# Substitutions in a nanobody against a Parcubacteria nucleotidyltransferase domain protein

The target is a polymerase beta nucleotidyltransferase domain-containing protein from the unclassified Parcubacteria group.

Target sequence: MAKKISKKVRNIVKEYVSELKNDIDIDRVIVFGSQVNGKASSASDIDVAIVSDFFDSNKYNYSYLFQKLWKVKNSNIDPVGYSPRDYRAKTPSPLLSEIRQNGLELA

Starting nanobody, numbered sequentially rather than by an antibody scheme: DVQLVESGGGVVQPGGSLRLSCVASGYTSSGVEWGWYRQAPGKEREKVAHILVNGDTLYADSAKGRFTISRDESKNTVYLQMNSLRPEDTAAYYCRAFFLDPPPHYWGQGTLVTVSS

Predicted complex (target, then binder):
Amino acid sequence: MAKKISKKVRNIVKEYVSELKNDIDIDRVIVFGSQVNGKASSASDIDVAIVSDFFDSNKYNYSYLFQKLWKVKNSNIDPVGYSPRDYRAKTPSPLLSEIRQNGLELA
Amino acid sequence: DVQLVESGGGVVQPGGSLRLSCVASGYTSSGVEWGWYRQAPGKEREKVAHILVNGDTLYADSAKGRFTISRDESKNTVYLQMNSLRPEDTAAYYCRAFFLDPPPHYWGQGTLVTVSS
């Protein structure tokens, strides 16, 4: 089925991704969760998966993603990071399965 | 299942102080980052403070110099000390826990802070 997100949500995610791209190369950006399945309200989090080689080790964890949230206005972004290897895991977690099956990849 | 429970909210006069607490239960992993957020009626949720895994802290401009985030890992607890409170600090305050790989995120239920004369 075609997946859609609002123009507002797309612009919020683009601003955040632009801040990340100042420092890291990003392979994929995937919006998932309530914003994609049509159940979002104005108070809903914006769930975003960031795929990048930057996350190839455990020591490059959530700290970077959350530090960059302080550069953008919107507090509703809920980011997760995956290395490309982890994103393509053969035995994905339930969360990763949702992202891969139901997420909307942005350009 | 992880649960986050905030406490310490209440009604206080301008210039007063409150200490918020947030206790996590139902987990045993290390490498947790904590955040405090707030939402006033009719406004978007905004960041207040974060404490990173390495102990570094980040504050919103509205909180700098007045609020202090701290943690006690032995109690799985994060705190927000709020001093010099102003009416514009009136909001529901939420804690947030961020765990390392895989990265589930959790919100607390919220605790109400009202600053009025």
């Amino acid at each position: 089925m075609a997946k859609k997100i609002s123009k507002k949500v797309r612009n919020i995610v683009k601003e955040y991704v632009s801040e990340l791209k100042n420092d890291i190369d990003i392979d994929r950006v995937i919006v998932f969760g309530s914003q994609v399945n049509g159940k979002a309200s104005s108070a809903s989090d914006i769930d975003v998966a960031i795929v990048s080689d930057f996350f190839d080790s455990n020591k490059y964890n959530y700290s970077y993603l959350f530090q960059k949230l302080w550069k953008v206005k919107n507090s509703n972004i809920d980011p997760v990071g995956y290395s490309p290897r982890d994103y393509r895991a053969k035995t994905p977690s339930p969360l990763l399965s949702e992202i891969r099956q139901n997420g909307l990849e942005l350009a | 299942d992880v649960q986050l429970v905030e406490s310490g909210g209440g009604v206080v006069q301008p210039g007063g102080s409150l200490r918020l607490s947030c206790v996590a239960s139902g987990y045993t992993s290390s490498g947790v980052e904590w955040g405090w957020y707030r939402q006033a009626p009719g406004k978007e949720r905004e960041k207040v403070a974060h404490i990173l895994v390495n102990g570094d802290t980040l504050y919103a401009d509205s909180a700098k110099g007045r609020f202090t985030i701290s943690r006690d890992e032995s109690k799985n607890t994060v705190y927000l000390q709020m001093n010099s409170l102003r009416p514009e600090d009136t909001a529901a305050y939420y804690c947030r826990a961020f765990f390392l790989d895989p990265p589930p995120h959790y919100w607390g239920q919220g605790t109400l802070v009202t600053v009025s004369s």

All structures and binding effects here are computed estimates, which only experiments could confirm.

## Trial 1: L52T+L58R+H105Y

L52T+L58R+H105Y underperforms the starting design in silico. Originally, the binder's CDR2 Leu52 and Leu58 rest against target Gln67, with Leu58 also reaching Trp70. In CDR3, His105 lies against target Tyr62, Phe66 and Val80 and hydrogen-bonds to Asp78 and the Pro79 backbone. The variant cannot be placed reliably. Making both leucines polar may weaken their packing, but the three effects are inseparable.

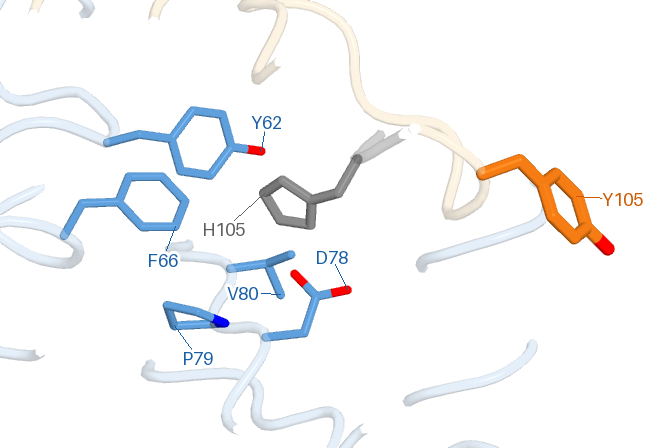
H105Y laid onto the earlier design's pose, with the old side chain gray, the new one orange, and target Tyr62, Phe66, Asp78, Pro79 and Val80 blue. These views use one predicted model apiece and draw its polar contacts as dashes; the text counts only contacts that most of the models share.

## Trial 2: V53I

V53I is predicted to be helpful and becomes the running best. In CDR2, Val53 only grazes target Ser63, whereas isoleucine, one carbon larger, reaches the helix residue Tyr60. That nonpolar contact apparently outweighs two losses in CDR3: Pro103's contact with target Tyr62 and His105's hydrogen bond to target Asp78.

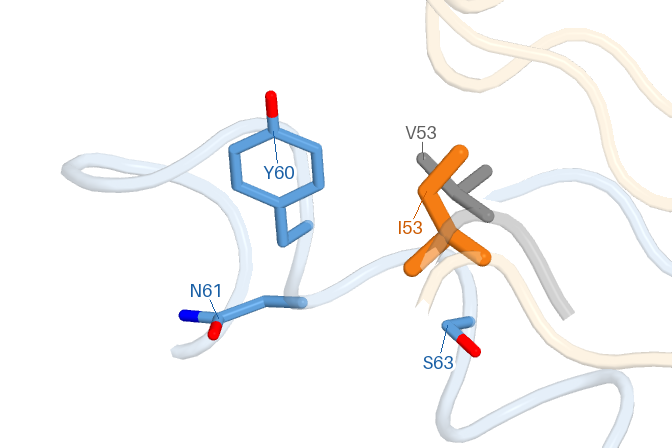
V53I with target Tyr60, Asn61 and Ser63.

## Trial 3: N54D+L58P

N54D+L58P underperforms the running best in silico by a wide margin and is dropped. Binder Asn54 has no stable target contact, while Leu58 covers target Gln67 and Trp70. No dependable pose emerges for the variant. Proline could both remove that cover and distort the CDR2 backbone, though aspartate's new charge may contribute.

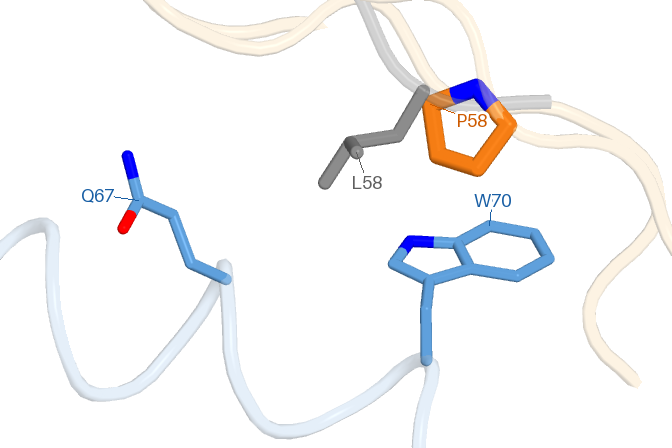
L58P with target Gln67 and Trp70.

## Trial 4: I53L+P102G

The pair I53L+P102G is predicted to be harmful, so Ile53 and Pro102 stay. Binder Ile53 meets target Tyr60, and Pro102 in CDR3 just brushes target Val80 and Tyr82. The variant's placement is uncertain. Leucine's different branching may fit less well, or glycine may loosen a loop that proline stiffens.

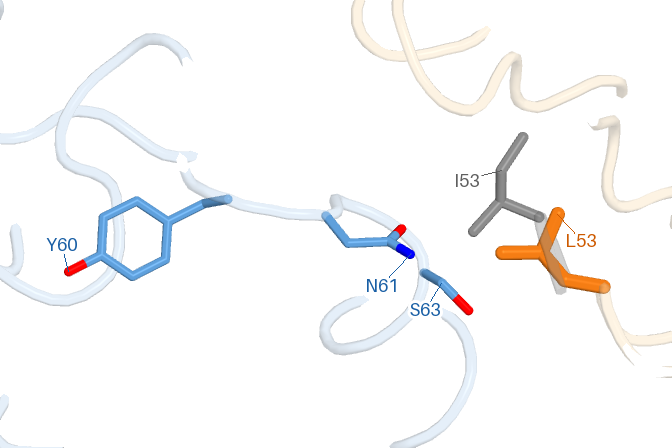
I53L with target Tyr60, Asn61 and Ser63.

## Trial 5: E33L+D56V+H105Y

E33L+D56V+H105Y greatly outperforms the running best in silico, and all three substitutions are carried forward. In CDR1, Leu33 gives up glutamate's hydrogen bond to target Ser63 but keeps contact with Phe66. In CDR2, Val56 meets target Gln67, where aspartate had no steady partner. Tyr105 retains histidine's Phe66 contact and Pro79 backbone hydrogen bond, and also lies against target Asp78 and Pro79.

The pose shifts. Binder Val32 now contacts target Tyr62 and Phe66, and His50 hydrogen-bonds to target Trp70, while framework residues Arg45, Lys47 and Trp107 lose hydrogen bonds. Replacing two acids with nonpolar side chains plausibly suits this aromatic surface, although no substitution can take sole credit. H105Y also appeared in trial 1, so a setback for a group need not count against each member.

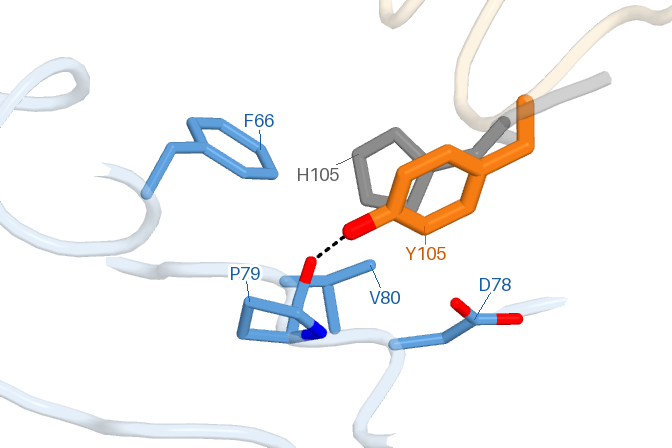
H105Y with target Phe66, Asp78, Pro79 and Val80.

## Trial 6: V32A+L100Y

V32A+L100Y is predicted to be very harmful and is discarded. Alanine loses Val32's hold on target Tyr62 and Phe66. In CDR3, Tyr100 keeps leucine's contacts with target Lys59 and Tyr62 and adds hydrogen bonds to the backbone of Ser57 and Asn58. Despite further new hydrogen bonds elsewhere, binder Leu52 leaves target Phe66, and Asn54 loses Ser63 and Gln67. The added polar contacts seem a poor exchange for close packing on the helix.

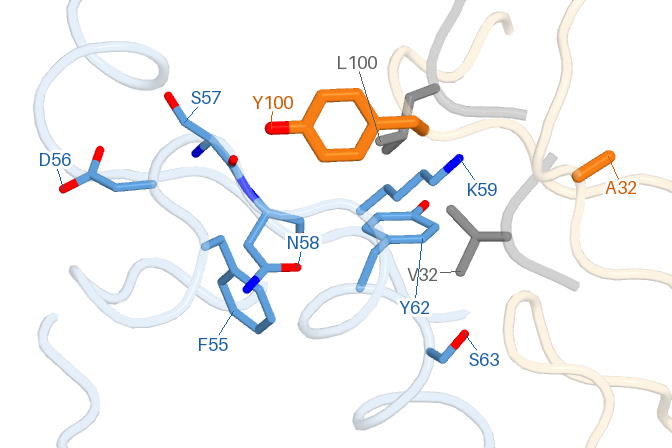
V32A+L100Y with target Ser57, Asn58, Lys59, Tyr62 and Ser63.

## Trial 7: P104L+Y105F

P104L+Y105F is predicted to be harmless but offers no gain, leaving the running best unchanged. Leu104 makes weaker contact with target Leu95 than proline does, while binder Pro103 gains Tyr82. Phe105 preserves the contacts with target Phe66, Asp78 and Pro79 but lacks the hydrogen bond to Pro79's backbone. This suggests that the ring matters more than tyrosine's hydroxyl, unless the two substitutions offset each other.

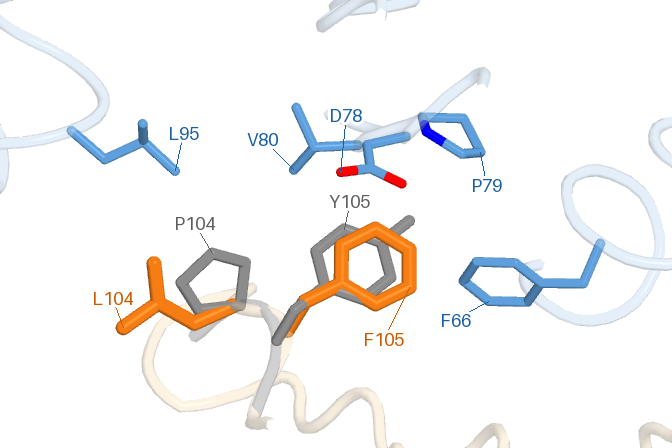
P104L+Y105F with target Phe66, Asp78, Pro79, Val80 and Leu95.

## Trial 8: L58I

In silico, L58I performs about as well as the running best, which keeps Leu58. Both side chains sit against target Gln67 and Trp70. This CDR2 position appears to accept either branching pattern in a hydrophobic residue of this size.

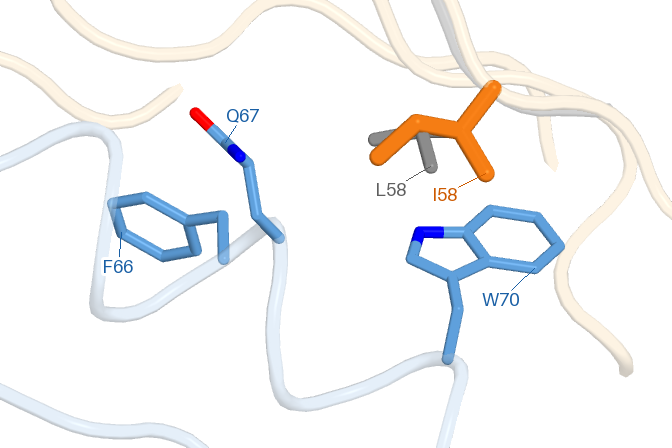
L58I with target Phe66, Gln67 and Trp70.

## Trial 9: H50M+L52K+N54Q

H50M+L52K+N54Q badly underperforms in silico and is set aside. In the running best, binder His50 hydrogen-bonds to target Trp70, Leu52 nestles among Ser63, Phe66 and Gln67, and Asn54 hydrogen-bonds to Ser63 and Gln67. The variant has no trustworthy pose. Burying lysine's charge beside Phe66 is one possible cause, and losing histidine's hydrogen bond is another.

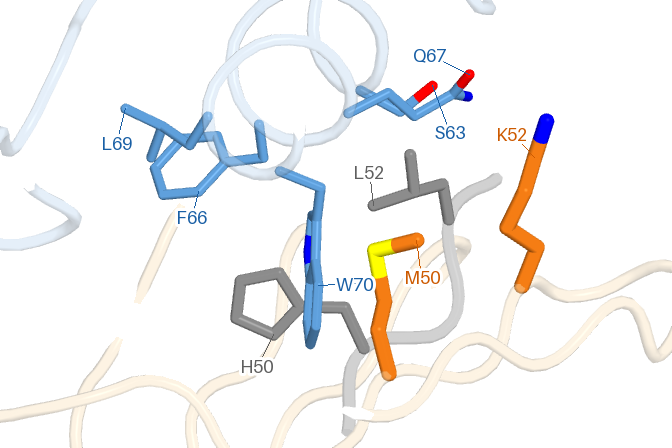
H50M+L52K with target Ser63, Phe66, Gln67, Leu69 and Trp70.

## Trial 10: L52F

On its own, L52F is predicted to be strongly harmful, so leucine remains. Phenylalanine touches the same target residues, Ser63, Phe66 and Gln67, but binder Val32 loses Phe66, and Asn54 loses Ser63 and its hydrogen bond to Gln67. The larger ring probably props its neighbors away from the helix. Being hydrophobic seems insufficient here without the right size.

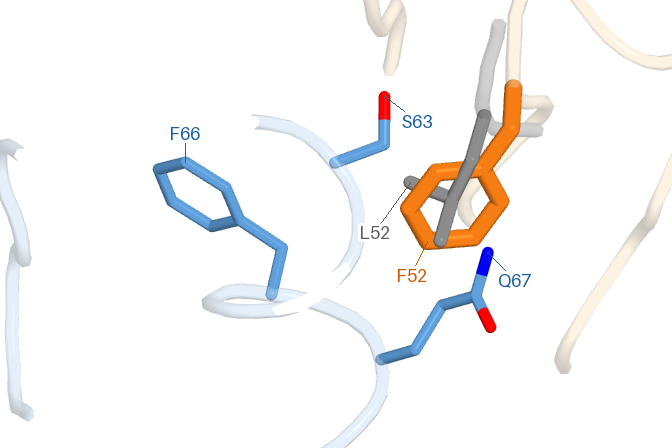
L52F with target Ser63, Phe66 and Gln67.

## Trial 11: N54L+L58W+Y105H

The combination N54L+L58W+Y105H heavily underperforms in silico and is not kept. With no reliable pose, any explanation rests on the old contacts. Leucine cannot reproduce binder Asn54's side-chain hydrogen bond to target Gln67, tryptophan may crowd Leu58's place beside target Trp70, and histidine offers target Phe66 and Pro79 a smaller ring. Any of these could contribute.

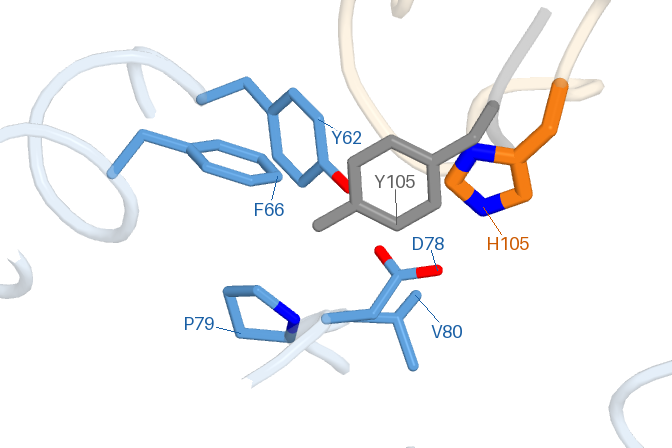
Y105H with target Tyr62, Phe66, Asp78, Pro79 and Val80.

## Trial 12: S30T+P103K

S30T+P103K outperforms the running best in silico and replaces it. Ser30 in CDR1 has no lasting contact, whereas threonine, with its extra methyl group, meets target Lys59. Neither proline nor lysine at binder position 103 steadily touches the target. Thr30 offers the visible explanation, but Lys103 could act through charge or loop shape, so both share the credit.

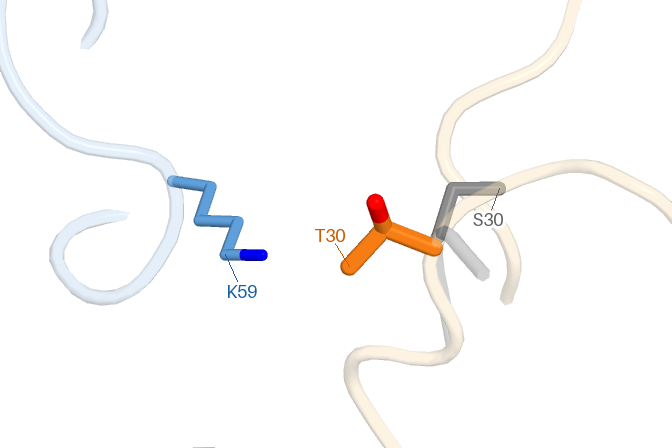
S30T with target Lys59.

## Trial 13: V32L+V56I+L100F

V32L+V56I+L100F is predicted to be harmful, and the running best stands. Each binder side chain grows. Leu32 keeps target Tyr62 but trades Phe66 for Lys59, Ile56 only skims Gln67, and Phe100 keeps Tyr62 but loses Lys59. Binder Thr30 also parts from Lys59, though Pro104 gains target Val80. Extra bulk seems to disturb an already close fit.

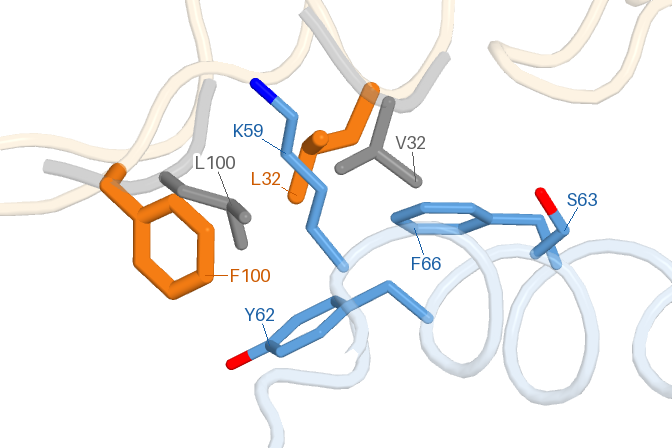
V32L+L100F with target Lys59, Tyr62, Ser63 and Phe66.

## Trial 14: L33W+L100Y

L33W+L100Y underperforms sharply in silico and is rejected. Binder Trp33 contacts target Phe66, as leucine does, while Tyr100 holds Tyr62 but lets go of Lys59. In CDR2, Asn54 moves from target Ser63 to Tyr60 and Val56 leaves Gln67. Binder Arg96 gains a salt bridge to target Asp45, which apparently cannot compensate for the disturbed packing.

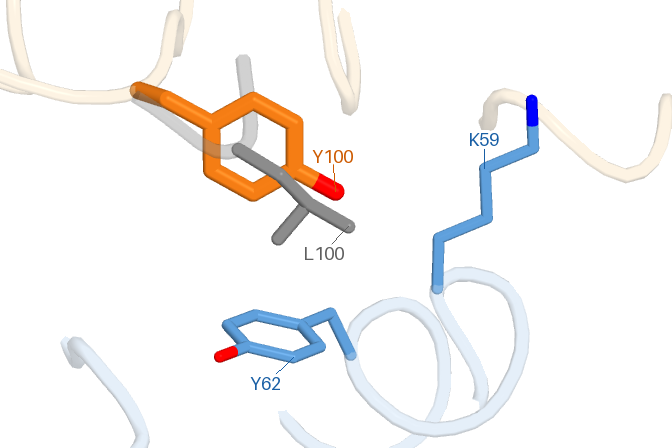
L100Y with target Lys59 and Tyr62.

## Trial 15: L100Y

L100Y alone is predicted to be very harmful, so Leu100 stays. Tyrosine again retains target Tyr62 without Lys59. Binder Thr30, Asn54 and Phe98 also lose target Lys59, Ser63 and Val80, respectively, suggesting that the ring unsettles all three CDRs. Tyr100 could therefore explain much of trials 6 and 14, leaving the separate effects of V32A and L33W unknown.

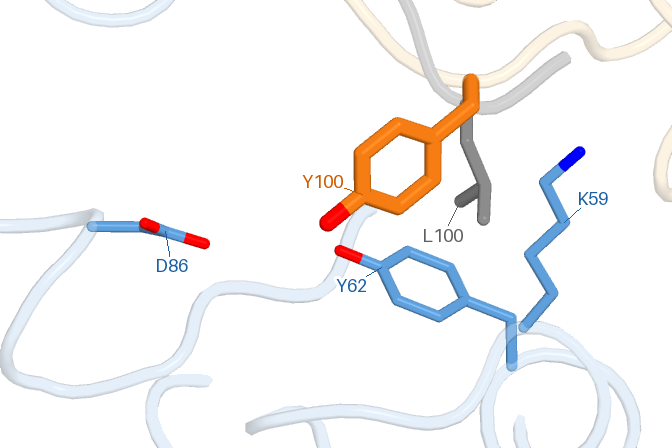
L100Y with target Lys59, Tyr62 and Asp86.

## Trial 16: L33E+V56R

In silico, L33E+V56R greatly underperforms the running best and is abandoned. Binder Glu33 regains its hydrogen bond to target Ser63 and still touches Phe66, but Arg56 loses valine's contact with Gln67. The pose shifts, restoring framework contacts with target Ser75 and Leu69 while Thr30 and Val32 disengage. This roughly reverses trial 5 and supports nonpolar residues at 33 and 56, taken as a pair.

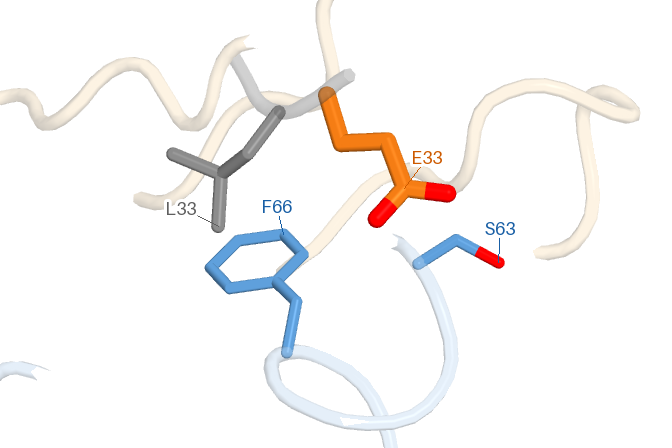
L33E with target Ser63 and Phe66.

## Trial 17: H50L+I53Y+L100P

H50L+I53Y+L100P is predicted to be severely harmful and is not adopted. Binder Leu50 touches target Phe66 and Trp70 but cannot make histidine's hydrogen bond. Tyr53 keeps isoleucine's contacts with target Lys59 and Tyr60 and adds a backbone hydrogen bond to Ser63. Pro100 loses target Lys59 and Tyr62, and binder Thr30 and Val32 detach too. Scattered gains elsewhere apparently fail to offset these losses along the helix.

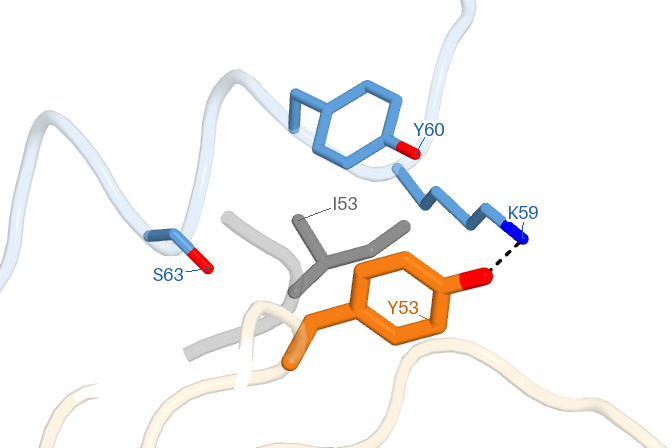
I53Y with target Lys59, Tyr60 and Ser63.

## What this target wants from a binder

The overall best is the design from trial 12, carrying S30T+E33L+V53I+D56V+P103K+H105Y. It far outperforms the start in silico, and its interface is modelled with confidence.

Final sequence: DVQLVESGGGVVQPGGSLRLSCVASGYTSTGVLWGWYRQAPGKEREKVAHILINGVTLYADSAKGRFTISRDESKNTVYLQMNSLRPEDTAAYYCRAFFLDPKPYYWGQGTLVTVSS

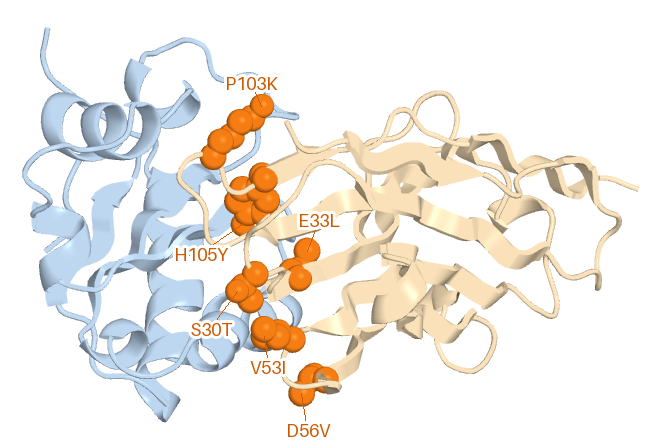
The final complex, with the target pale blue, the binder pale orange and side chains that differ from the start as orange spheres.

The predictions favor close, mostly nonpolar coverage of the target helix from Lys59 to Trp70. Binder Val32 and Leu33 meet Phe66, Leu52 sits among Ser63, Phe66 and Gln67, and Leu100 spans Lys59 and Tyr62. These positions appear to need compact aliphatic side chains. Around them, the favored binder residues are Thr30 against Lys59, Ile53 against Lys59 and Tyr60, Val56 against Gln67, and leucine or isoleucine at 58 against Trp70.

Aromatic residues are favored where the helix meets the neighboring strand: binder Phe98 touches target Phe66 and Val80, and tyrosine or probably phenylalanine at 105 covers Phe66, Asp78 and Pro79. The best design also retains binder His50's hydrogen bond to Trp70, Asn54's contact with Ser63 and Arg96's salt bridge to Asp78, though none is tested alone.

The clearest predicted things to avoid are phenylalanine at binder position 52 and tyrosine at 100. Combined substitutions also argue, less directly, against charges at 33, 52, 56 or 58, prolines at 58 or 100, and resizing Val32. Throughout, the predictions favor preserving the fit along the helix over adding hydrogen bonds at its expense.